The binder covered a surface of the bacterial Peptidase M15A made largely of loops, where a small hydrophobic patch lay among acidic and other polar side chains. All structures and binding outcomes described here came from computation, and none was measured.

Target sequence: MFGFGKLDWSDYPNFSADEFACSHCGKNKIKKELLDKLQELRTYLDFSFVISSGYRCSEHPAEIKKNTSGTHTQGIAVDILCRGDKAYKIITNAGDYGFTGIGVKQKGNDRFIHLDIASLSNGKVRPTVWSY

Starting minibinder, 84 residues: QNLRERLKKGRHEVDVKVTIRDKRGREVTYTATAIFEDGYLKSLIVHDRNVSDENMRLAFLSVKRALRALGLRYDGVTFHLRQQ

Backbone model:
């Protein structure tokens, strides 16, 4: 099977690898499964996603106090900077594209939607939605 | 390099220019205000009201790359358009 076991960024015409790199360490361990689903959602919704966060290393300030590995540290989560009708469209369509965790922050100046593909194998009870 | 050291402590607002290349190959430059707290970029406010989603994506990508080149980090960063 072509591309088996390897992440090929040419498969993701609407994203660049550096968008998902950890803000603390600069590495990018985002998973192919996340990108596959994210690209399908992006193609369907037909507007550009502004990625505020992707992979986070275990030393990232947001991750350092966690007892268990977070979804960003596992490479299966993304935060998309958005509000209004775009946030609504992402929220109402994400489940159909395999996203199981939806985190909503739609108050104040820092508005984003968190999407992940976690399950119990990742230590998370899914599907779920939460607010920040 | 002096910028990095000056930004390590306290809150600083810095006006920056962000240049991208759009779909047509043209350079587009935006003015933005970067807010740093204790050496981390916390907020980027692009001054233009009418930035397309794609140009905003490219602008944020450009900023992320610049921070990495300068050895600066970001944490919990809010990226948004001015004039909400």
């Amino acid at each position: 099977m072509f591309g088996f076991g390897k992440l090929d960024w040419s498969d993701y015409p609407n994203f660049s690898a550096d968008e998902f790199a950890c803000s603390h360490c600069g590495k990018n361990k985002i998973k192919k499964e996340l990108l596959d689903k994210l690209q399908e959602l992006r193609t369907y919704l037909d507007f550009s996603f502004v990625i505020s966060s992707g992979y986070r290393c275990s030393e990232h300030p947001a991750e350092i106090k966690k007892n268990t590995s977070g979804t960003h540290t596992q490479g299966i989560a993304v935060d998309i900077l958005c509000r209004g009708d775009k946030a609504y469209k992402i929220i109402t369509n994400a489940g159909d594209y395999g996203f199981t965790g939806i985190g909503v922050k739609q108050k104040g100046n820092d508005r984003f939607i968190h999407l992940d593909i976690a399950s119990l194998s990742n230590g998370k009870v899914r599907p779920t939605v939460w607010s920040y | 390099q002096n910028l990095r050291e000056r930004l390590k402590k306290g809150r600083h607002e810095v006006d920056v220019k962000v240049t991208i290349r759009d779909k047509r190959g043209r350079e587009v430059t935006y003015t933005a205000t970067a807010i740093f707290e204790d050496g981390y970029l916390k907020s980027l406010i692009v001054h233009d009201r009418n930035v397309s989603d794609e140009n905003m994506r490219l602008a944020f990508l450009s900023v992320k790359r610049a921070l990495r080149a300068l050895g600066l980090r970001y944490d919990g960063v809010t990226f948004h358009l001015r004039q909400q």

At the start, the binder's second helix laid Phe60 on target Val50 and Leu81, while its Asp53, Arg57 and Arg65 formed salt bridges with target Lys86, Glu19 and Asp18, respectively. The following loop reached target Ser23 and His24, and the fourth strand met target Leu81 and Asp110.

## Mutant 1: Y74W, H80R

Binder loop residue Tyr74 lay against target Ser23, hydrogen-bonding through its own backbone, and strand residue His80 grazed target Leu81 and Asn109. Predicted binding was essentially unchanged, and neither mutation was kept. Trp74 made the same contacts, as suits a backbone-mediated bond, while Arg80 settled against Asn109.

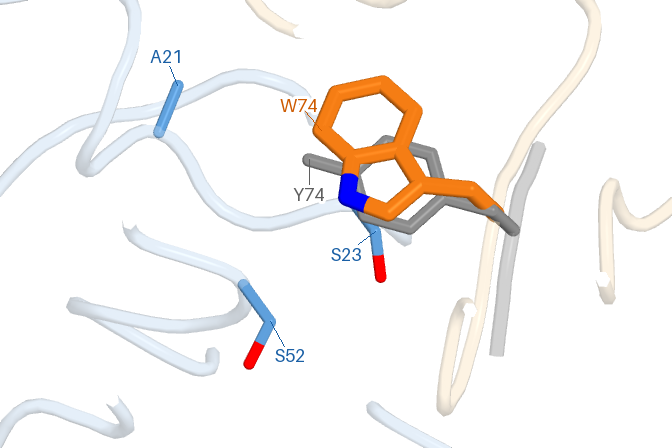
Y74W near target Ala21, Ser23 and Ser52, with the old side chain gray, the new one orange and target residues blue. The close-ups each come from a single predicted structure, whose polar contacts are dashed; a bond that most other predictions lack is treated as absent in the text.

## Mutant 2: L61V, F79Y

Binder Leu61, on the second helix, contacted target Asp18 and Glu19; Phe79, on the fourth strand, contacted target Leu81. The modelled interface deteriorated. The shorter Val61 reached only Glu19, and Tyr79 left Leu81 to skim target Asn109, so lost packing at either site may have been responsible.

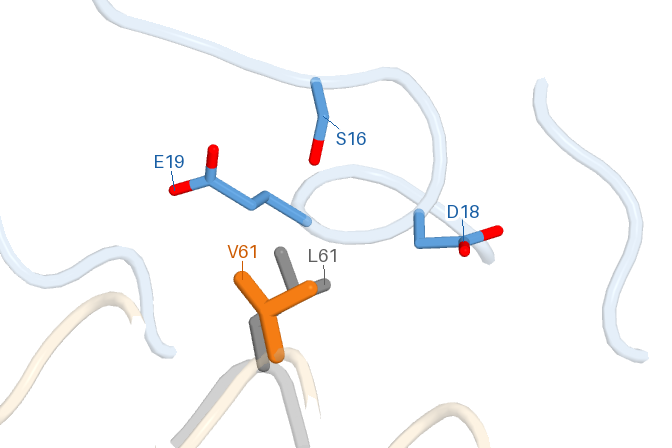
L61V beside target Ser16, Asp18 and Glu19.

## Mutant 3: Y74W, G76K

In the binder's loop, Tyr74 contacted target Ser23 and Gly76 brushed target Asp110. The pair was predicted to boost binding, giving a new best design so far. Neither new residue held a steady contact, but the binder shifted, bringing its Tyr40 onto Ser23 and its Ser43 to the backbone of target Asn109. Since Y74W had appeared in a neutral pair, G76K may have mattered more, although it was not tested alone.

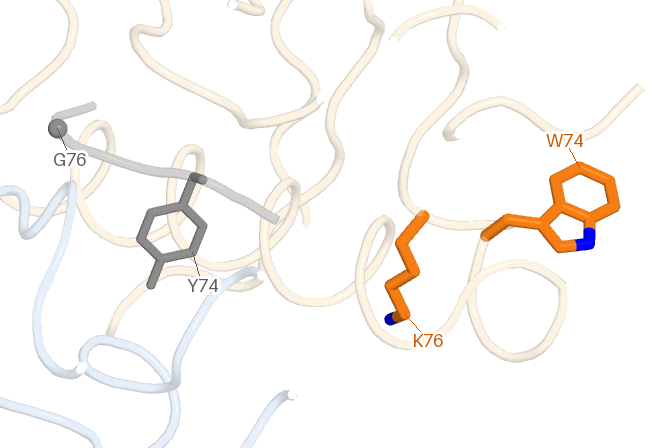
Y74W and G76K, with the old binder superimposed on the new pose.

## Mutant 4: R4F, R11M

Arg4, in the binder's first helix, and Arg11, in its first strand, only grazed target Ser23 and Asn109, respectively. By the model, this mutant was less likely to bind. Neither hydrophobic replacement found a lasting partner, and the pose moved, breaking the contacts of binder Tyr40 and Ser43. Removing positive charge opposite a partly acidic surface may have contributed.

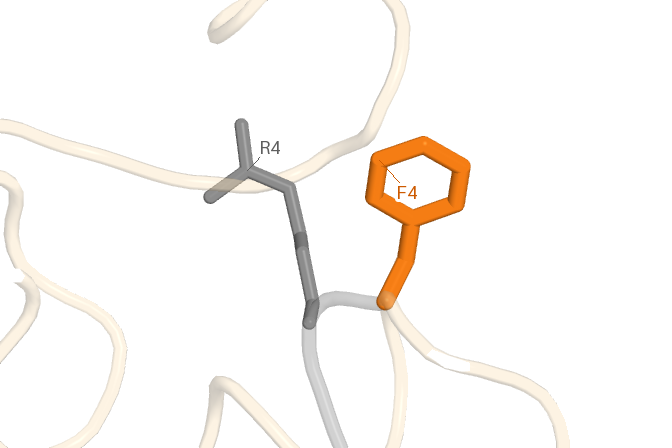
R4F, with the old binder overlaid on the new pose.

## Mutant 5: R11N, D53S

Binder Arg11 lightly touched target Asn109, while helix residue Asp53 contacted target Ser48 and formed a salt bridge with target Lys86. The mutations were predicted to diminish binding. In a shifted pose, Asn11 had no steady partner and Ser53 retained only Ser48. The lost salt bridge was a plausible cost, but its effect could not be separated from that of R11N.

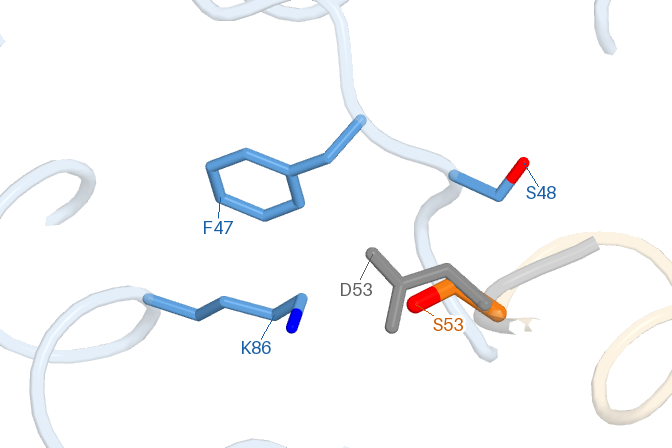
D53S near target Phe47, Ser48 and Lys86.

## Mutant 6: T78A, Q83N

In the best design so far, neither Thr78 on the fourth strand nor Gln83 near the C-terminus touched the target consistently. The modelled interface improved, and both mutations were carried forward. Ala78 rested on target Asn109 and Asp110, while Asn83 remained free. The pose shifted, adding contacts from binder Glu54 and Arg57 to target Ser48. The smaller alanine may have let the strand sit closer.

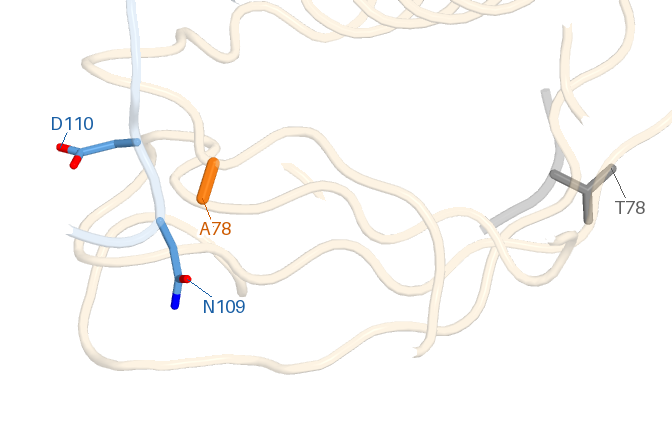
T78A by target Asn109 and Asp110, with the old binder superimposed on the new pose.

## Mutant 7: D53T, R68E

On the binder's second helix, Asp53 engaged target Ser48 and Lys86, and Arg68 skimmed target Asp18, Ala21, Cys22 and Gly26. This mutant was far less likely to bind, by the model, and could not be placed reliably. Threonine removed the charge facing Lys86, and glutamate brought an acid near Asp18; either could have upset the charge match.

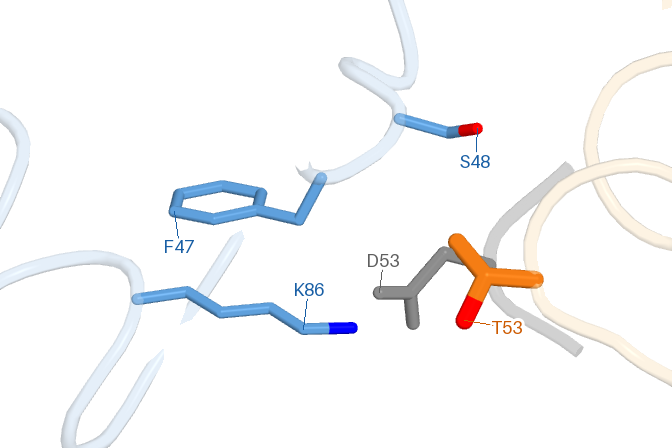
D53T with target Phe47, Ser48 and Lys86.

## Mutant 8: R73Y

Binder loop residue Arg73 rested against target His24. Its replacement was predicted to diminish binding. Tyr73 contacted target Ser23 and hydrogen-bonded to His24, but binder Glu54 and Arg57 lost contacts with target Ser48. The local gain perhaps came at the expense of the helix's fit.

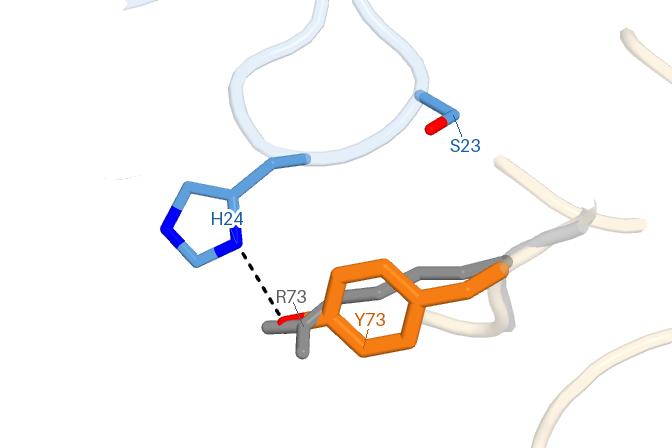
R73Y beside target Ser23 and His24.

## Mutant 9: E54M, V77I

Binder helix residue Glu54 hydrogen-bonded to target Ser48 through both side chain and backbone, and loop residue Val77 brushed target Leu81 and Asp110. The modelled interface deteriorated sharply, and no dependable pose emerged. Methionine cannot reproduce the carboxylate's hydrogen bond, which may explain the result, though V77I could also have contributed.

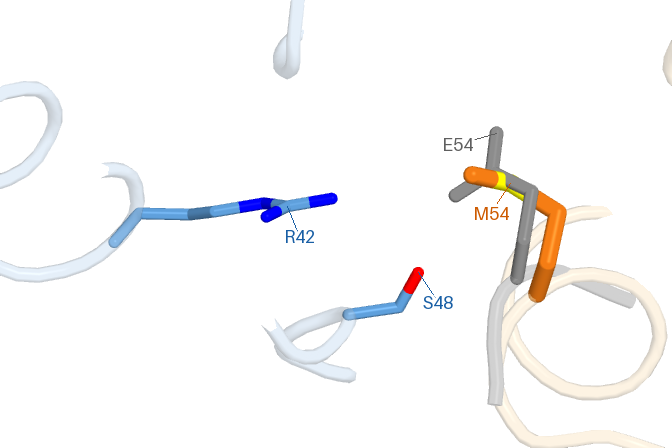
E54M near target Arg42 and Ser48.

## Mutant 10: R57K, K76I

Binder helix residue Arg57 paired with target Glu19, bonded to the backbone of target Asn14 and lay across target Ser48 and Phe49. Binder loop residue Lys76 grazed target Asp110. Predicted binding fell steeply. Lys57 kept both polar links but lost the packing, and Ile76 leaned on Asp110. Arginine's broad guanidinium group may have supplied more than charge, although position 76 changed too.

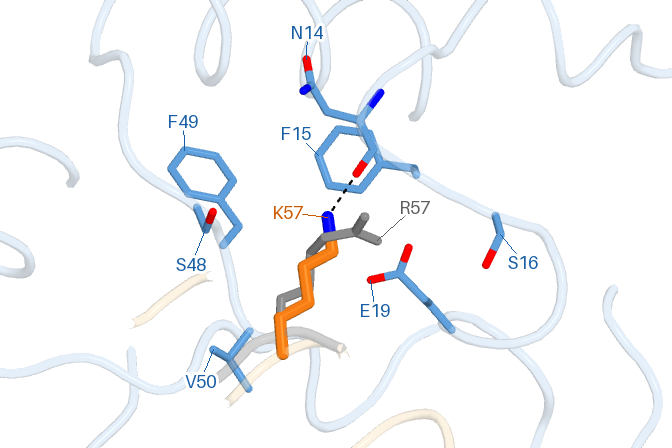
R57K among target residues including Asn14, Glu19, Ser48 and Phe49.

## Mutant 11: S43R, A78T

Ser43, on the binder's third strand, had no steady partner, whereas its Ala78 sat on target Asn109 and Asp110. The model made this mutant much less likely to bind. Arg43 scarcely reached Asn109, Thr78 kept only Asp110, and binder Arg57 came off target Ser48 and Phe49. This fitted a preference for a small residue at 78, without excluding harm from S43R.

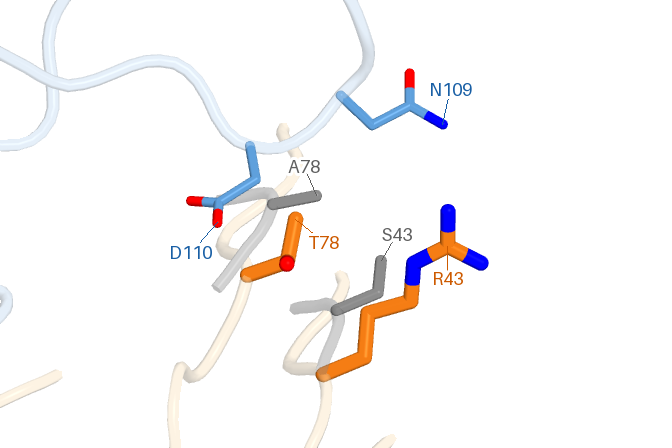
A78T and S43R with target Asn109 and Asp110.

## Mutant 12: D53E, M56A

On the binder's second helix, Asp53 contacted target Ser48 and Lys86, and Met56 brushed target Val50. The modelled interface deteriorated greatly. Yet Glu53 preserved the salt bridge and added target Phe47, and Ala56 still brushed Val50. The contacts did not explain the loss.

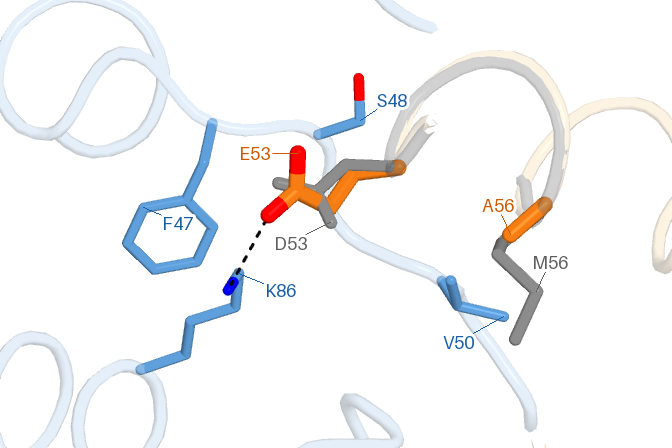
D53E and M56A near target Phe47, Ser48, Val50 and Lys86.

## Mutant 13: R24Q

Arg24 lay in a binder loop with no lasting target contact. The mutation was predicted to boost binding, and this mutant became the best design so far. Gln24 also stayed clear of the target, while binder His80 gained a contact with target Arg83. The benefit was presumably indirect.

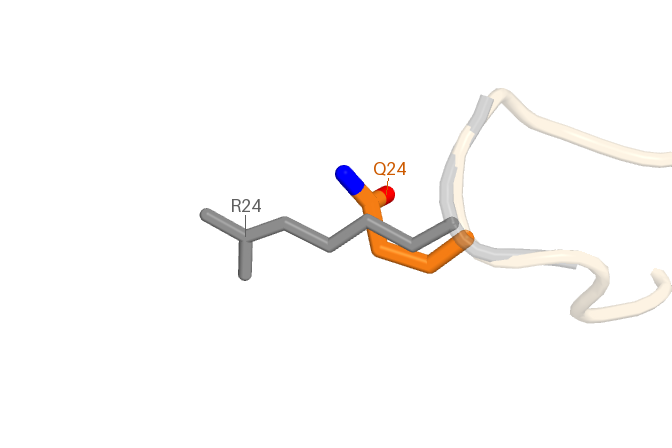
R24Q in its binder loop.

## Mutant 14: L67I

Binder Leu67, on the second helix, did not steadily touch the target. Exchanging it for its isomer was predicted to diminish binding severely. Ile67 likewise had no target partner, and binder Lys76 and His80 lost their hold on target Asp110 and Arg83, though other contacts formed. Isoleucine's β-branch, less suited to helices, may have disturbed the binder's own packing.

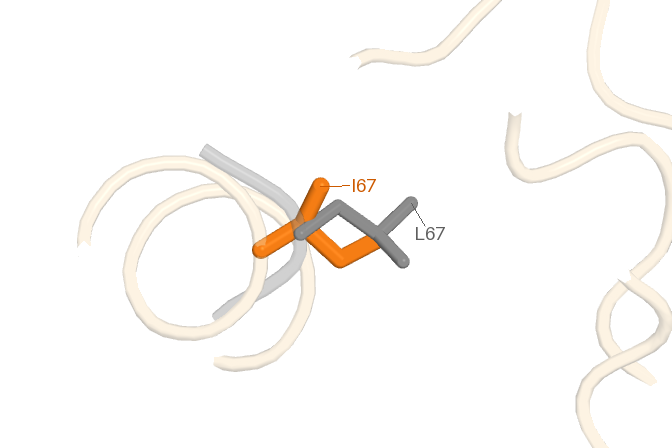
L67I on the binder's second helix.

## Mutant 15: F60L, R73L

Binder helix residue Phe60 covered target Val50, Ser52 and Leu81, and loop residue Arg73 hydrogen-bonded to target His24. A large deterioration of the modelled interface followed. Leu60 only skimmed the patch, and Leu73 touched His24 and target Pro61 without a hydrogen bond. Poorer hydrophobic coverage and the missing polar link were both plausible causes.

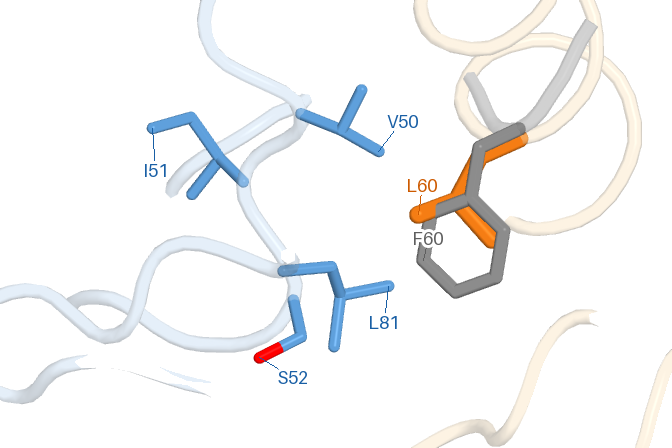
F60L over target Val50, Ile51, Ser52 and Leu81.

## Mutant 16: K76W

Binder loop residue Lys76 lay against target Asp110. With tryptophan there, the design was far less likely to bind, by the model. Trp76 hardly reached Asp110, and binder Arg57 and His80 lost target Ser48 and Arg83. A flexible, positive side chain probably suited this acidic spot better than a hydrophobic one, consistent with the mutant carrying K76I.

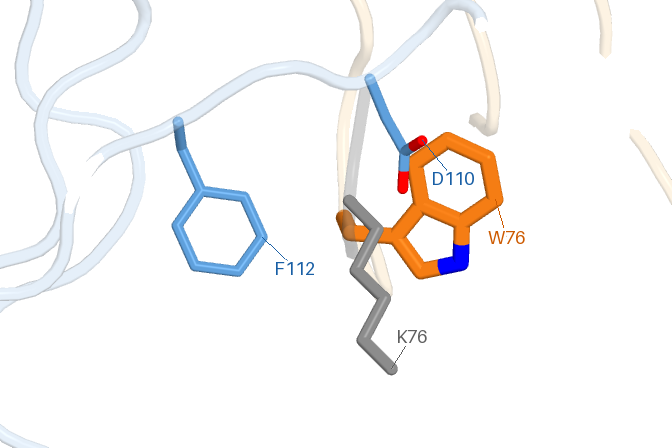
K76W beside target Asp110 and Phe112.

## Mutant 17: R73Y

This mutation recurred in the design carrying R24Q, where binder Arg73 both contacted and hydrogen-bonded to target His24. The modelled interface deteriorated. Tyr73 rested on target Ser23 and His24 without that bond, and binder Arg57 again lost target Ser48. Both tests suggested that arginine's charge or reach was worth more than aromatic packing.

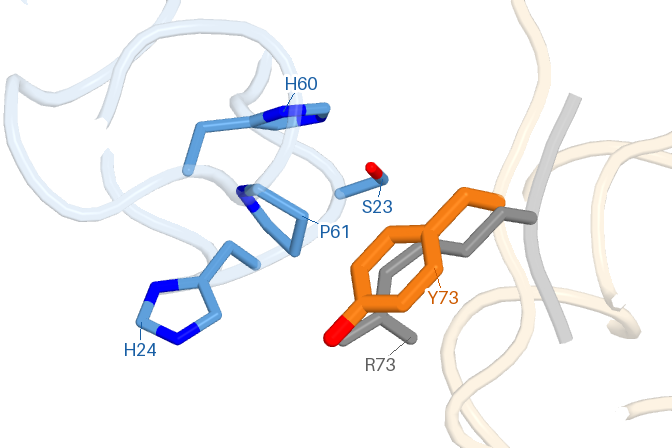
R73Y with target Ser23, His24, His60 and Pro61.

## Mutant 18: A78L

Ala78, on the binder's fourth strand, contacted target Asn109. Leucine was predicted to diminish binding greatly. Leu78 met target Asp110 instead, binder Glu54 and Arg57 lost contacts with target Ser48, and binder Arg73 lost its bond to target His24. As with threonine, extra bulk probably changed how the binder sat.

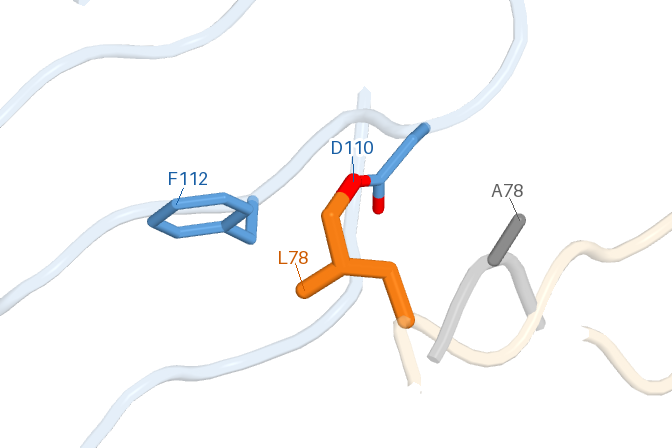
A78L by target Asp110 and Phe112, with the old binder overlaid on the new pose.

## The resulting design and the target's preferences

Mutant 13 was the best overall, carrying R24Q, Y74W, G76K, T78A and Q83N. By the model, it was far more likely to bind than the starting design, and its interface was predicted with confidence.

Final sequence: QNLRERLKKGRHEVDVKVTIRDKQGREVTYTATAIFEDGYLKSLIVHDRNVSDENMRLAFLSVKRALRALGLRWDKVAFHLRNQ

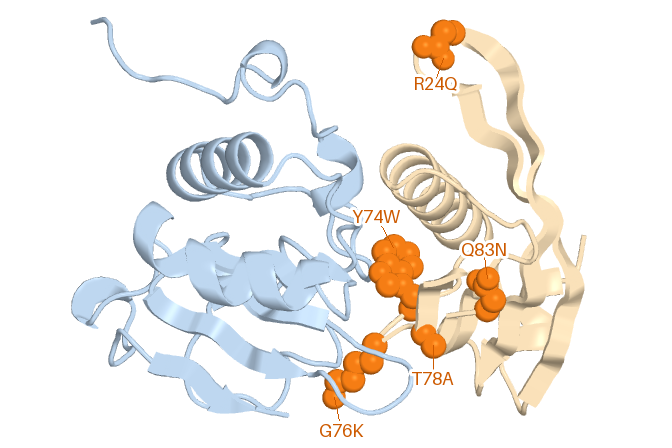
The final complex, with the target pale blue, the binder pale orange and side chains that differ from the start as orange spheres.

The predictions favored an aromatic center, with binder Phe60 and Phe79 on target Val50 and Leu81, flanked by matched polar groups. Binder Asp53 paired with target Lys86, Glu54 with target Ser48, and Arg57 with target Glu19, while binder Leu61 covered target Asp18 and Glu19. Support for these residues came from paired mutations, so their individual importance remained uncertain. Binder Lys64 and Arg65 also engaged that acidic stretch but were never varied.

Single mutations gave firmer evidence, favoring arginine at binder position 73 beside target His24, lysine at 76 beside target Asp110, a small alanine at 78 against target Asn109, and, away from direct contact, Leu67 and Gln24. The predictions disfavored bulk at 78, hydrophobic or aromatic replacements at 73 and 76, and isoleucine at 67, even when such changes brought new contacts.